Target sequence, a lysozyme inhibitor LprI N-terminal domain-containing protein from an unclassified Lysobacter: MLLPILLAAATCGLPPDSNLDSVIAFGNSTSYPLGMKTCKQLFPEHSDAYDAALKEWKAANVDKVKAGRGIIAEEGRRTGVDTIGMIRDNQIWLDERLRAAPKEQQTNSCNQLLKEIRGDGDGDPASGSNG

Starting antibody Fv: VH: EVQLQQSGPELVKPGASVKMSCKASGYTDYPGIMHWVKQKPGQGLEWIGYIIIEYGSTKYNEKFKGKATLTSDKSSSTAYMELSSLTSEDSAVYYCARILADNYWGQGTLVTVSA VL: DIVMTQSPATLSVTPGDRVSLSCRASQSVEFDLHWYRQKSHESPRLLIKYASTLQSGIPSRFSGSGSGSDFTLSINSVEPEDVGVYYCQNDEVNYITFGSGTKLEIK

The two are predicted to dock like this:
């Protein structure tokens, strides 16, 4: 299962309250493209659905991603911690586990990631999302 | 075809350093995690750590911090390991390996530390 | 740290014997446990992933079982080519641990 890595990074010292959604969105802007790249390689027949979902997510989250980037950059300057690099590296590790996993687990994980990116509905690449 | 080609054997003196290489070829599209593993003659496998070749980021087994240093060259898809302050305990075969996404092992680099 | 203990350390058998090699983890690893064989003067070769998934090109006489902290590699009918050292390996996120090894010999 592909999890947003940002929650793990968020527990490492970020402020707890008003900007969490923006920090999560920025983290997902790092991890979601990597996860979808892996899913496109595993299931090239679903590439259009994956690309469409990621494009819609990016468009809907532009402001949150910008705000989150600012927060993470400021924390990085203050602490010396490369949070963006940690999110990337952890997603690469998870993607290598997924590539090694049985086909059914690959399917379930990519469907779950697609569902997460779409925000609701099921993760079936053949179905459209109405919200 | 994916191959991991390691540099040749090293005969070195105590107190010296040695740097060995592991070149990945036939592997083009995915950022790779390269693991390093030590095996003393007649003994088991010890995980040293990994490097993510594309980014140069590393993780070490605590036992090898200060002994091993991992670096990479993204453009040549090559990982390097340097061993410092060599002693006879460092005499071993050192493997590079791709473990999690696939299962390719280099042929090993023999390091012999001899007075 | 996770410690994985393999038993027996050495197993001497006759061709045709059915054998079982044990790997015990110091804490649960669920099913993130893999098996390798290393023949003399060769790199390790993956036999089984995720406790029980036999890898392509590995003879069907090999099988794996277990979960949590106790795992078994079985060889239905040992052949002379099966001599070597068998290692279990855990791949927790960001960390790799190898077991102590079991040497399989032919009498």
């Amino acid at each position: 299962m592909l999890l947003p890595i940002l929650l793990a990074a968020a527990t490492c010292g970020l402020p707890p309250d008003s900007n969490l959604d923006s920090v999560i969105a920025f983290g997902n802007s790092t991890s979601y493209p990597l996860g979808m790249k892996t899913c496109k390689q595993l299931f090239p027949e679903h590439s259009d659905a994956y690309d469409a979902a990621l494009k819609e997510w990016k468009a809907a989250n532009v402001d949150k991603v910008k705000a989150g980037r600012g927060i993470i950059a400021e924390e990085g300057r203050r602490t010396g911690v490369d949070t963006i690099g940690m999110i990337r590296d952890n997603q690469i590790w998870l993607d290598e586990r997924l590539r090694a996993a049985p086909k059914e687990q690959q399917t379930n994980s990519c469907n779950q990631l697609l569902k997460e990116i779409r925000g609701d509905g099921d993760g079936d690449p053949a179905s459209g999302s109405n919200g | 075809e994916v191959q991991l080609q390691q540099s040749g054997p090293e005969l070195v003196k105590p107190g010296a350093s040695v740097k060995m290489s592991c070149k990945a070829s036939g592997y083009t599209d995915y950022p790779g995690i390269m693991h390093w593993v030590k095996q003393k003659p007649g003994q088991g496998l010890e995980w040293i750590g990994y490097i993510i070749i594309e980014y140069g980021s590393t993780k070490y087994n605590e036992k090898f911090k200060g002994k091993a240093t991992l670096t990479s060259d993204k453009s040549s898809s090559t990982a390097y390991m340097e061993l410092s302050s060599l002693t006879s305990e460092d005499s071993a075969v050192y493997y590079c390996a791709r473990i999690l996404a696939d299962n390719y092992w280099g042929q090993g680099t023999l390091v012999t530390v001899s007075a | 740290d996770i410690v994985m203990t393999q038993s027996p350390a050495t197993l001497s058998v006759t061709p045709g014997d059915r054998v079982s090699l044990s790997c015990r983890a110091s804490q649960s690893v669920e099913f993130d446990l893999h098996w390798y064989r290393q023949k003399s003067h060769e790199s390790p070769r993956l036999l089984i992933k995720y406790a029980s998934t036999l890898q392509s090109g590995i003879p069907s006489r090999f099988s794996g079982s277990g979960s949590g902290s106790d795992f078994t590699l079985s060889i239905n009918s040992v052949e002379p080519e099966d001599v070597g050292v068998y290692y279990c390996q855990n791949d927790e996120v960001n960390y790799i641990t190898f077991g102590s090894g079991t040497k399989l010999e032919i009498k």

The site was mainly a helical stretch of the target from R88 to A100, with K37 nearby. Its nonpolar residues I92 and W93 lay among charged ones, including D89, E96, R97 and R99. Binder residues carry HC or LC for the heavy or light chain, and residues without a prefix belong to the target. Numbering is sequential along each chain and follows no antibody scheme.

In the starting design, both chains gathered around W93, CDR-H2 covered R88, D89 and I92, and salt bridges joined HC R98 to E96 and LC D32 to R97. All structures and binding outcomes here were computed, and no affinity was measured.

The first mutant, HC I52L in CDR-H2, gave a predicted loss against the starting design. Leucine rested against D89 and I92 just as isoleucine had, so the contacts did not explain the result. The two side chains differ only in where they branch, which suggested that the position was sensitive to shape.

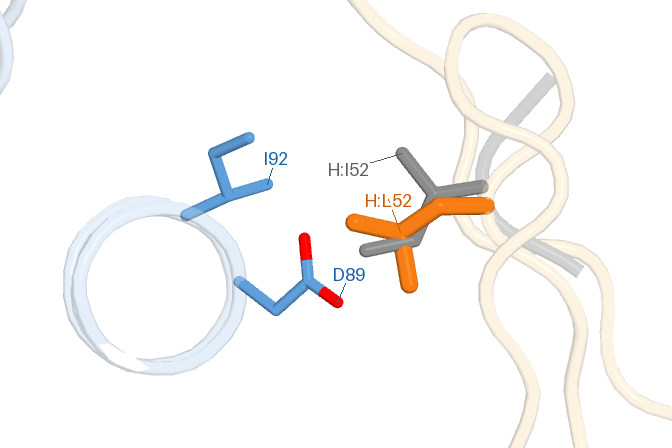
HC I52L beside target D89 and I92, with the old side chain in gray, the new one in orange and target residues in blue. Each close-up shows one of several predicted models, with close polar atoms joined by dashes; the text goes by what most predictions agree on, which may be fewer bonds.

Pairing HC G32A in CDR-H1 with HC L100D in CDR-H3 also brought a predicted loss. HC G32 had grazed E96, whereas alanine made no lasting contact. HC D100 kept the leucine's contacts with W93 and E96 but set a negative charge beside that glutamate. Hydrogen bonds shifted nearby, and LC V93 came away from W93. Charge repulsion was a plausible cause, although neither mutation was tested alone.

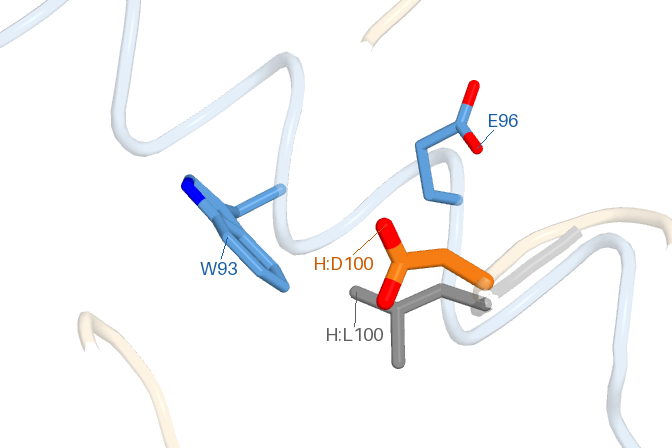
HC L100D with target W93 and E96.

HC A101V in CDR-H3 and LC D91E in CDR-L3 together produced a predicted gain, and this mutant became the best design so far. Valine lay against E96 and R99 as alanine had, with more nonpolar surface to offer. The longer LC E91 packed against W93, which aspartate had only brushed, and LC Y50 picked up P102. Either extension, or both, may have filled the interface better.

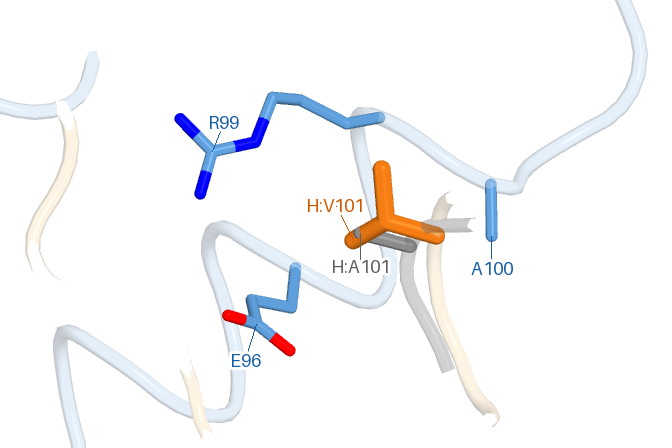
HC A101V with target E96, R99 and A100.

On that background, LC V93I in CDR-L3 gave a predicted gain and was carried forward. Valine had contacted W93, while isoleucine reached L94 as well. LC E91 also formed a salt bridge with R97, and LC N94 a hydrogen bond with N90. The extra carbon probably covered the nonpolar patch more fully and may have helped seat the rest of the loop.

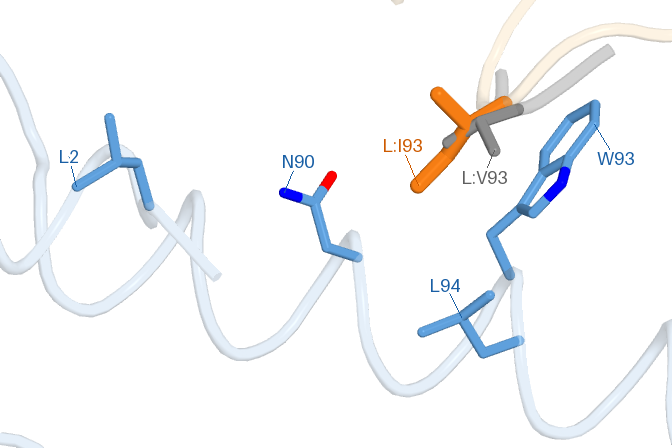
LC V93I with target L2, N90, W93 and L94.

The next mutant combined HC P31L, LC D32S and LC I93F, for a predicted loss. In CDR-H1, leucine lost the proline's faint contact with E96, though HC Y30 gained a hydrogen bond to that residue. In CDR-L1, neutral serine could not keep the salt bridge to R97. Phenylalanine lay against N90 and L94 but left W93. The missing charge pair and the missing tryptophan contact were both reasonable suspects.

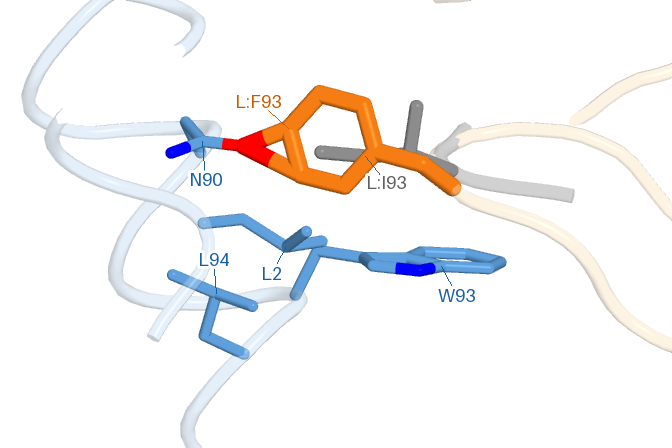
LC I93F with target L2, N90, W93 and L94.

HC I33F in CDR-H1 with HC R98K in CDR-H3 led to a large predicted loss. Phenylalanine retained the contacts with I92, W93 and E96, including the backbone hydrogen bond. Lysine, though still positive, lost the salt bridge to E96 and found no stable partner. HC H35, HC Y50 and LC E91 all stopped packing against W93, while HC Y30 gained contacts at K37 and T38. Lysine may have lacked arginine's reach, or the new ring may have disturbed the fit around W93; this mutant could not separate the two.

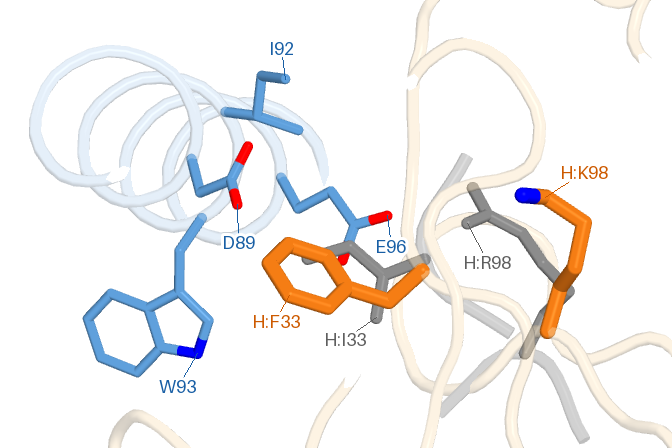
HC I33F and HC R98K with target D89, I92, W93 and E96.

Made alone, LC I93F caused a large predicted loss. The ring contacted N90 in place of W93 and L94. HC H35 and HC Y50 also lost W93, and LC N94 lost its bond to N90. New hydrogen bonds from LC E91 and LC N94 to W93 apparently did not make up for the lost packing. This mutation could therefore have contributed to the earlier loss, though it was unclear why the triple mutant suffered less.

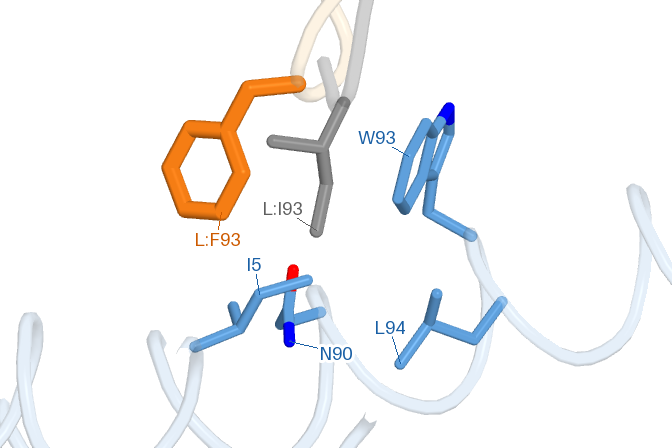
LC I93F with target I5, N90, W93 and L94.

HC Y30R, LC E30G and LC E92Q came together and yielded a predicted gain, so all three entered the best design so far. In CDR-H1, tyrosine had leaned on R99. Arginine packed against both K37 and R99, hydrogen bonded to T38 and Q41, and formed a salt bridge with D95. That network seemed to outweigh the nearby positive charges of K37 and R99. LC position 30 still had no steady contact, and LC position 92 still only skimmed W93. The contacts pointed to the arginine, but removing two negative charges from the light chain may also have mattered.

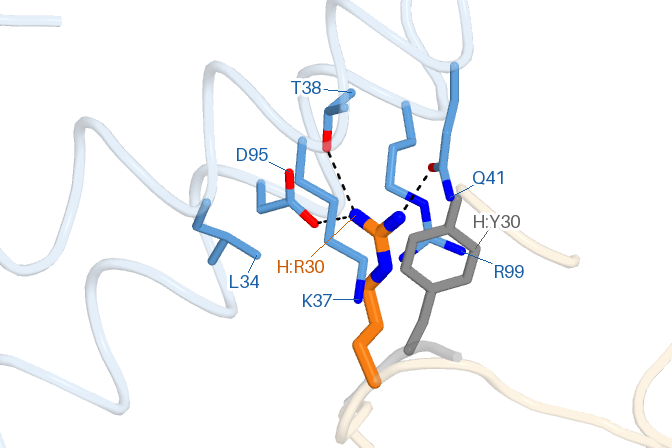
HC Y30R with target L34, K37, T38, Q41, D95 and R99.

With HC R30T, LC I93N and LC N94G, the result was a predicted loss. The short threonine kept none of the arginine's network, and HC D29 lost its backbone hydrogen bond to K37. LC I93, which by then touched N90 as well as W93 and L94, gave way to a polar residue that hardly met W93. Glycine removed the hydrogen bond to N90. Although LC E91 gained a bond to W93, HC H35 and HC Y50 drew away from it. Both chains had shed contacts, so no single mutation could be blamed.

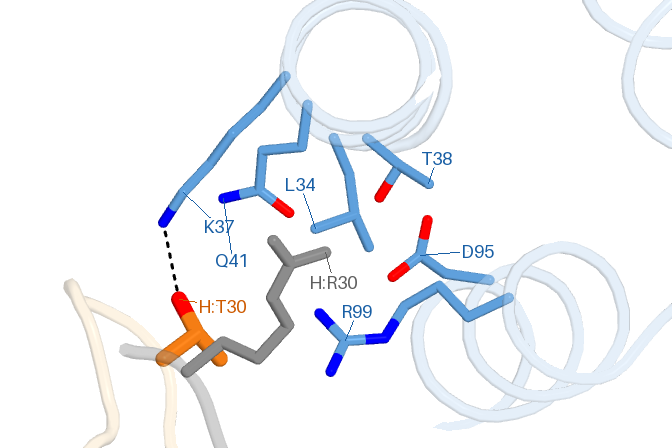
HC R30T with target L34, K37, T38, Q41, D95 and R99.

A mutant carrying HC Y50W, LC D32I and LC I93W left predicted binding essentially unchanged and was not kept. In CDR-H2, HC W50 contacted D89 where tyrosine had contacted W93. LC I32 gave up the R97 salt bridge, LC W93 held target N90 and W93 but not L94, and LC N94 lost its bond to N90. The contacts did not explain why this cost so little. The result did caution against treating every large ring at LC position 93 as harmful, or the LC D32 salt bridge as indispensable.

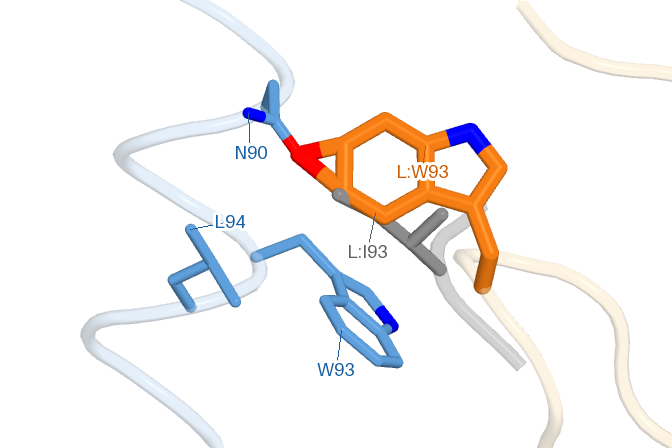
LC I93W with target N90, W93 and L94.

HC I52T, a single mutation, produced a large predicted loss. Threonine scarcely reached D89 and I92, against which isoleucine had packed, and a new hydrogen bond from HC S57 to R88 did not compensate. Threonine branches like isoleucine but is smaller and polar. Taken with the leucine mutant, this suggested that the position needed both isoleucine's shape and its nonpolar bulk.

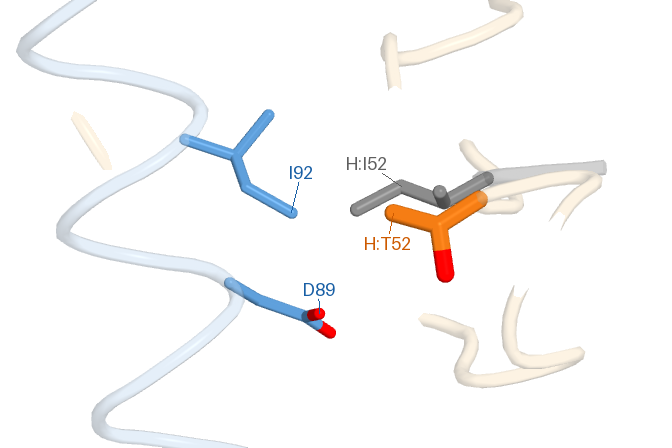
HC I52T with target D89 and I92.

For LC Y95P in CDR-L3, the prediction was a loss. Tyrosine had made only a glancing contact with W93, and proline made no steady one. The larger changes lay elsewhere: HC H35 and HC Y50 lost W93 and LC I93 lost L94, while HC P31 gained I92 and HC L100 gained R97 and A100. Proline restricts the backbone, so it may have reshaped the loop and shifted how the Fv sat.

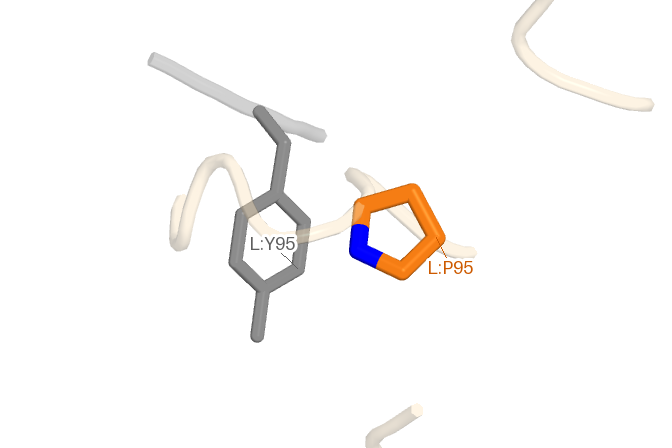
LC Y95P, with the old binder laid onto the new pose and no target residue near enough to draw.

Combining HC R30V, HC I52K and LC Y50V resulted in a large predicted loss. The mutant could not be placed reliably on the target, so there were no new contacts to interpret. It had replaced the arginine that paired with D95, the isoleucine against D89 and I92, and the CDR-L2 tyrosine lying along A100, A101 and P102. Any of these could have contributed.

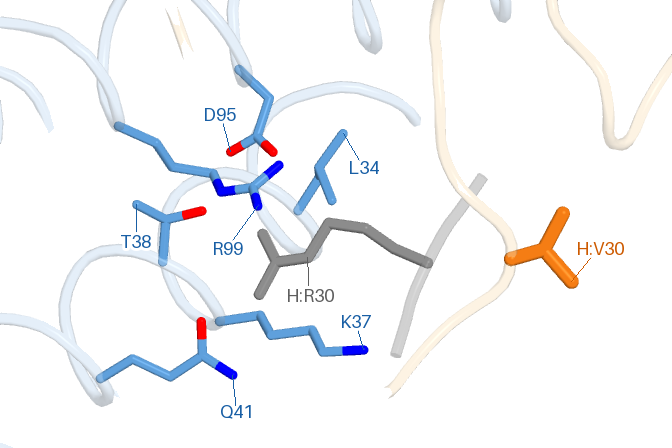
HC R30V, with the mutant laid onto the earlier design's pose beside target L34, K37, T38, Q41, D95 and R99.

HC G32K in CDR-H1 and HC S57K in CDR-H2 likewise gave a large predicted loss. HC G32 had lightly touched I92 and E96, and lysine brushed only E96. HC K57 traded the serine's hydrogen bond to D89 for packing against it and a salt bridge with D82. HC R30 meanwhile lost its bond to Q41. The contacts did not fully explain so large a loss, though long, charged side chains may have fitted poorly where small ones had been.

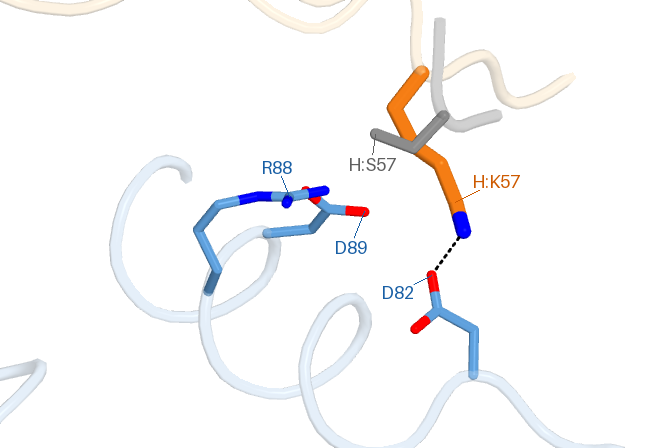
HC S57K with target D82, R88 and D89.

The best design overall carried HC Y30R and HC A101V with LC E30G, LC D91E, LC E92Q and LC V93I. It showed a large predicted gain over the start, and its interface was modelled with confidence.

Final sequence: VH: EVQLQQSGPELVKPGASVKMSCKASGYTDRPGIMHWVKQKPGQGLEWIGYIIIEYGSTKYNEKFKGKATLTSDKSSSTAYMELSSLTSEDSAVYYCARILVDNYWGQGTLVTVSA VL: DIVMTQSPATLSVTPGDRVSLSCRASQSVGFDLHWYRQKSHESPRLLIKYASTLQSGIPSRFSGSGSGSDFTLSINSVEPEDVGVYYCQNEQINYITFGSGTKLEIK

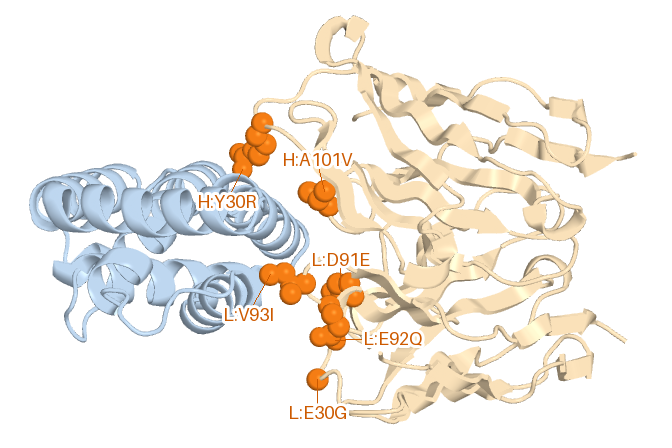
The final complex, with the target in pale blue, the binder in pale orange and side chains that differ from the start as orange spheres.

The predictions favored a binder that enclosed target W93 from both chains, using HC I33, HC H35, HC Y50, LC E91, LC I93 and LC I96. Isoleucine suited LC position 93, where it spanned W93 and L94, and HC position 52, where it met D89 and I92. Around that center, the favored design matched the target's charges: HC R98 with E96, LC D32 and LC E91 with R97, and HC R30 with D95, the last also reaching T38 and Q41. Nonpolar HC V101 against E96 and R99, and aromatic LC Y50 along A100 to P102, completed the surface.

Single mutations argued against leucine or threonine at HC position 52, phenylalanine at LC position 93 and proline at LC position 95. With less certainty, the combined mutants argued against placing an acid beside E96, shortening either interface arginine, or putting lysines at HC positions 32 and 57. Overall, the predictions favored adding polar contacts while keeping the packing around I92 and W93 intact.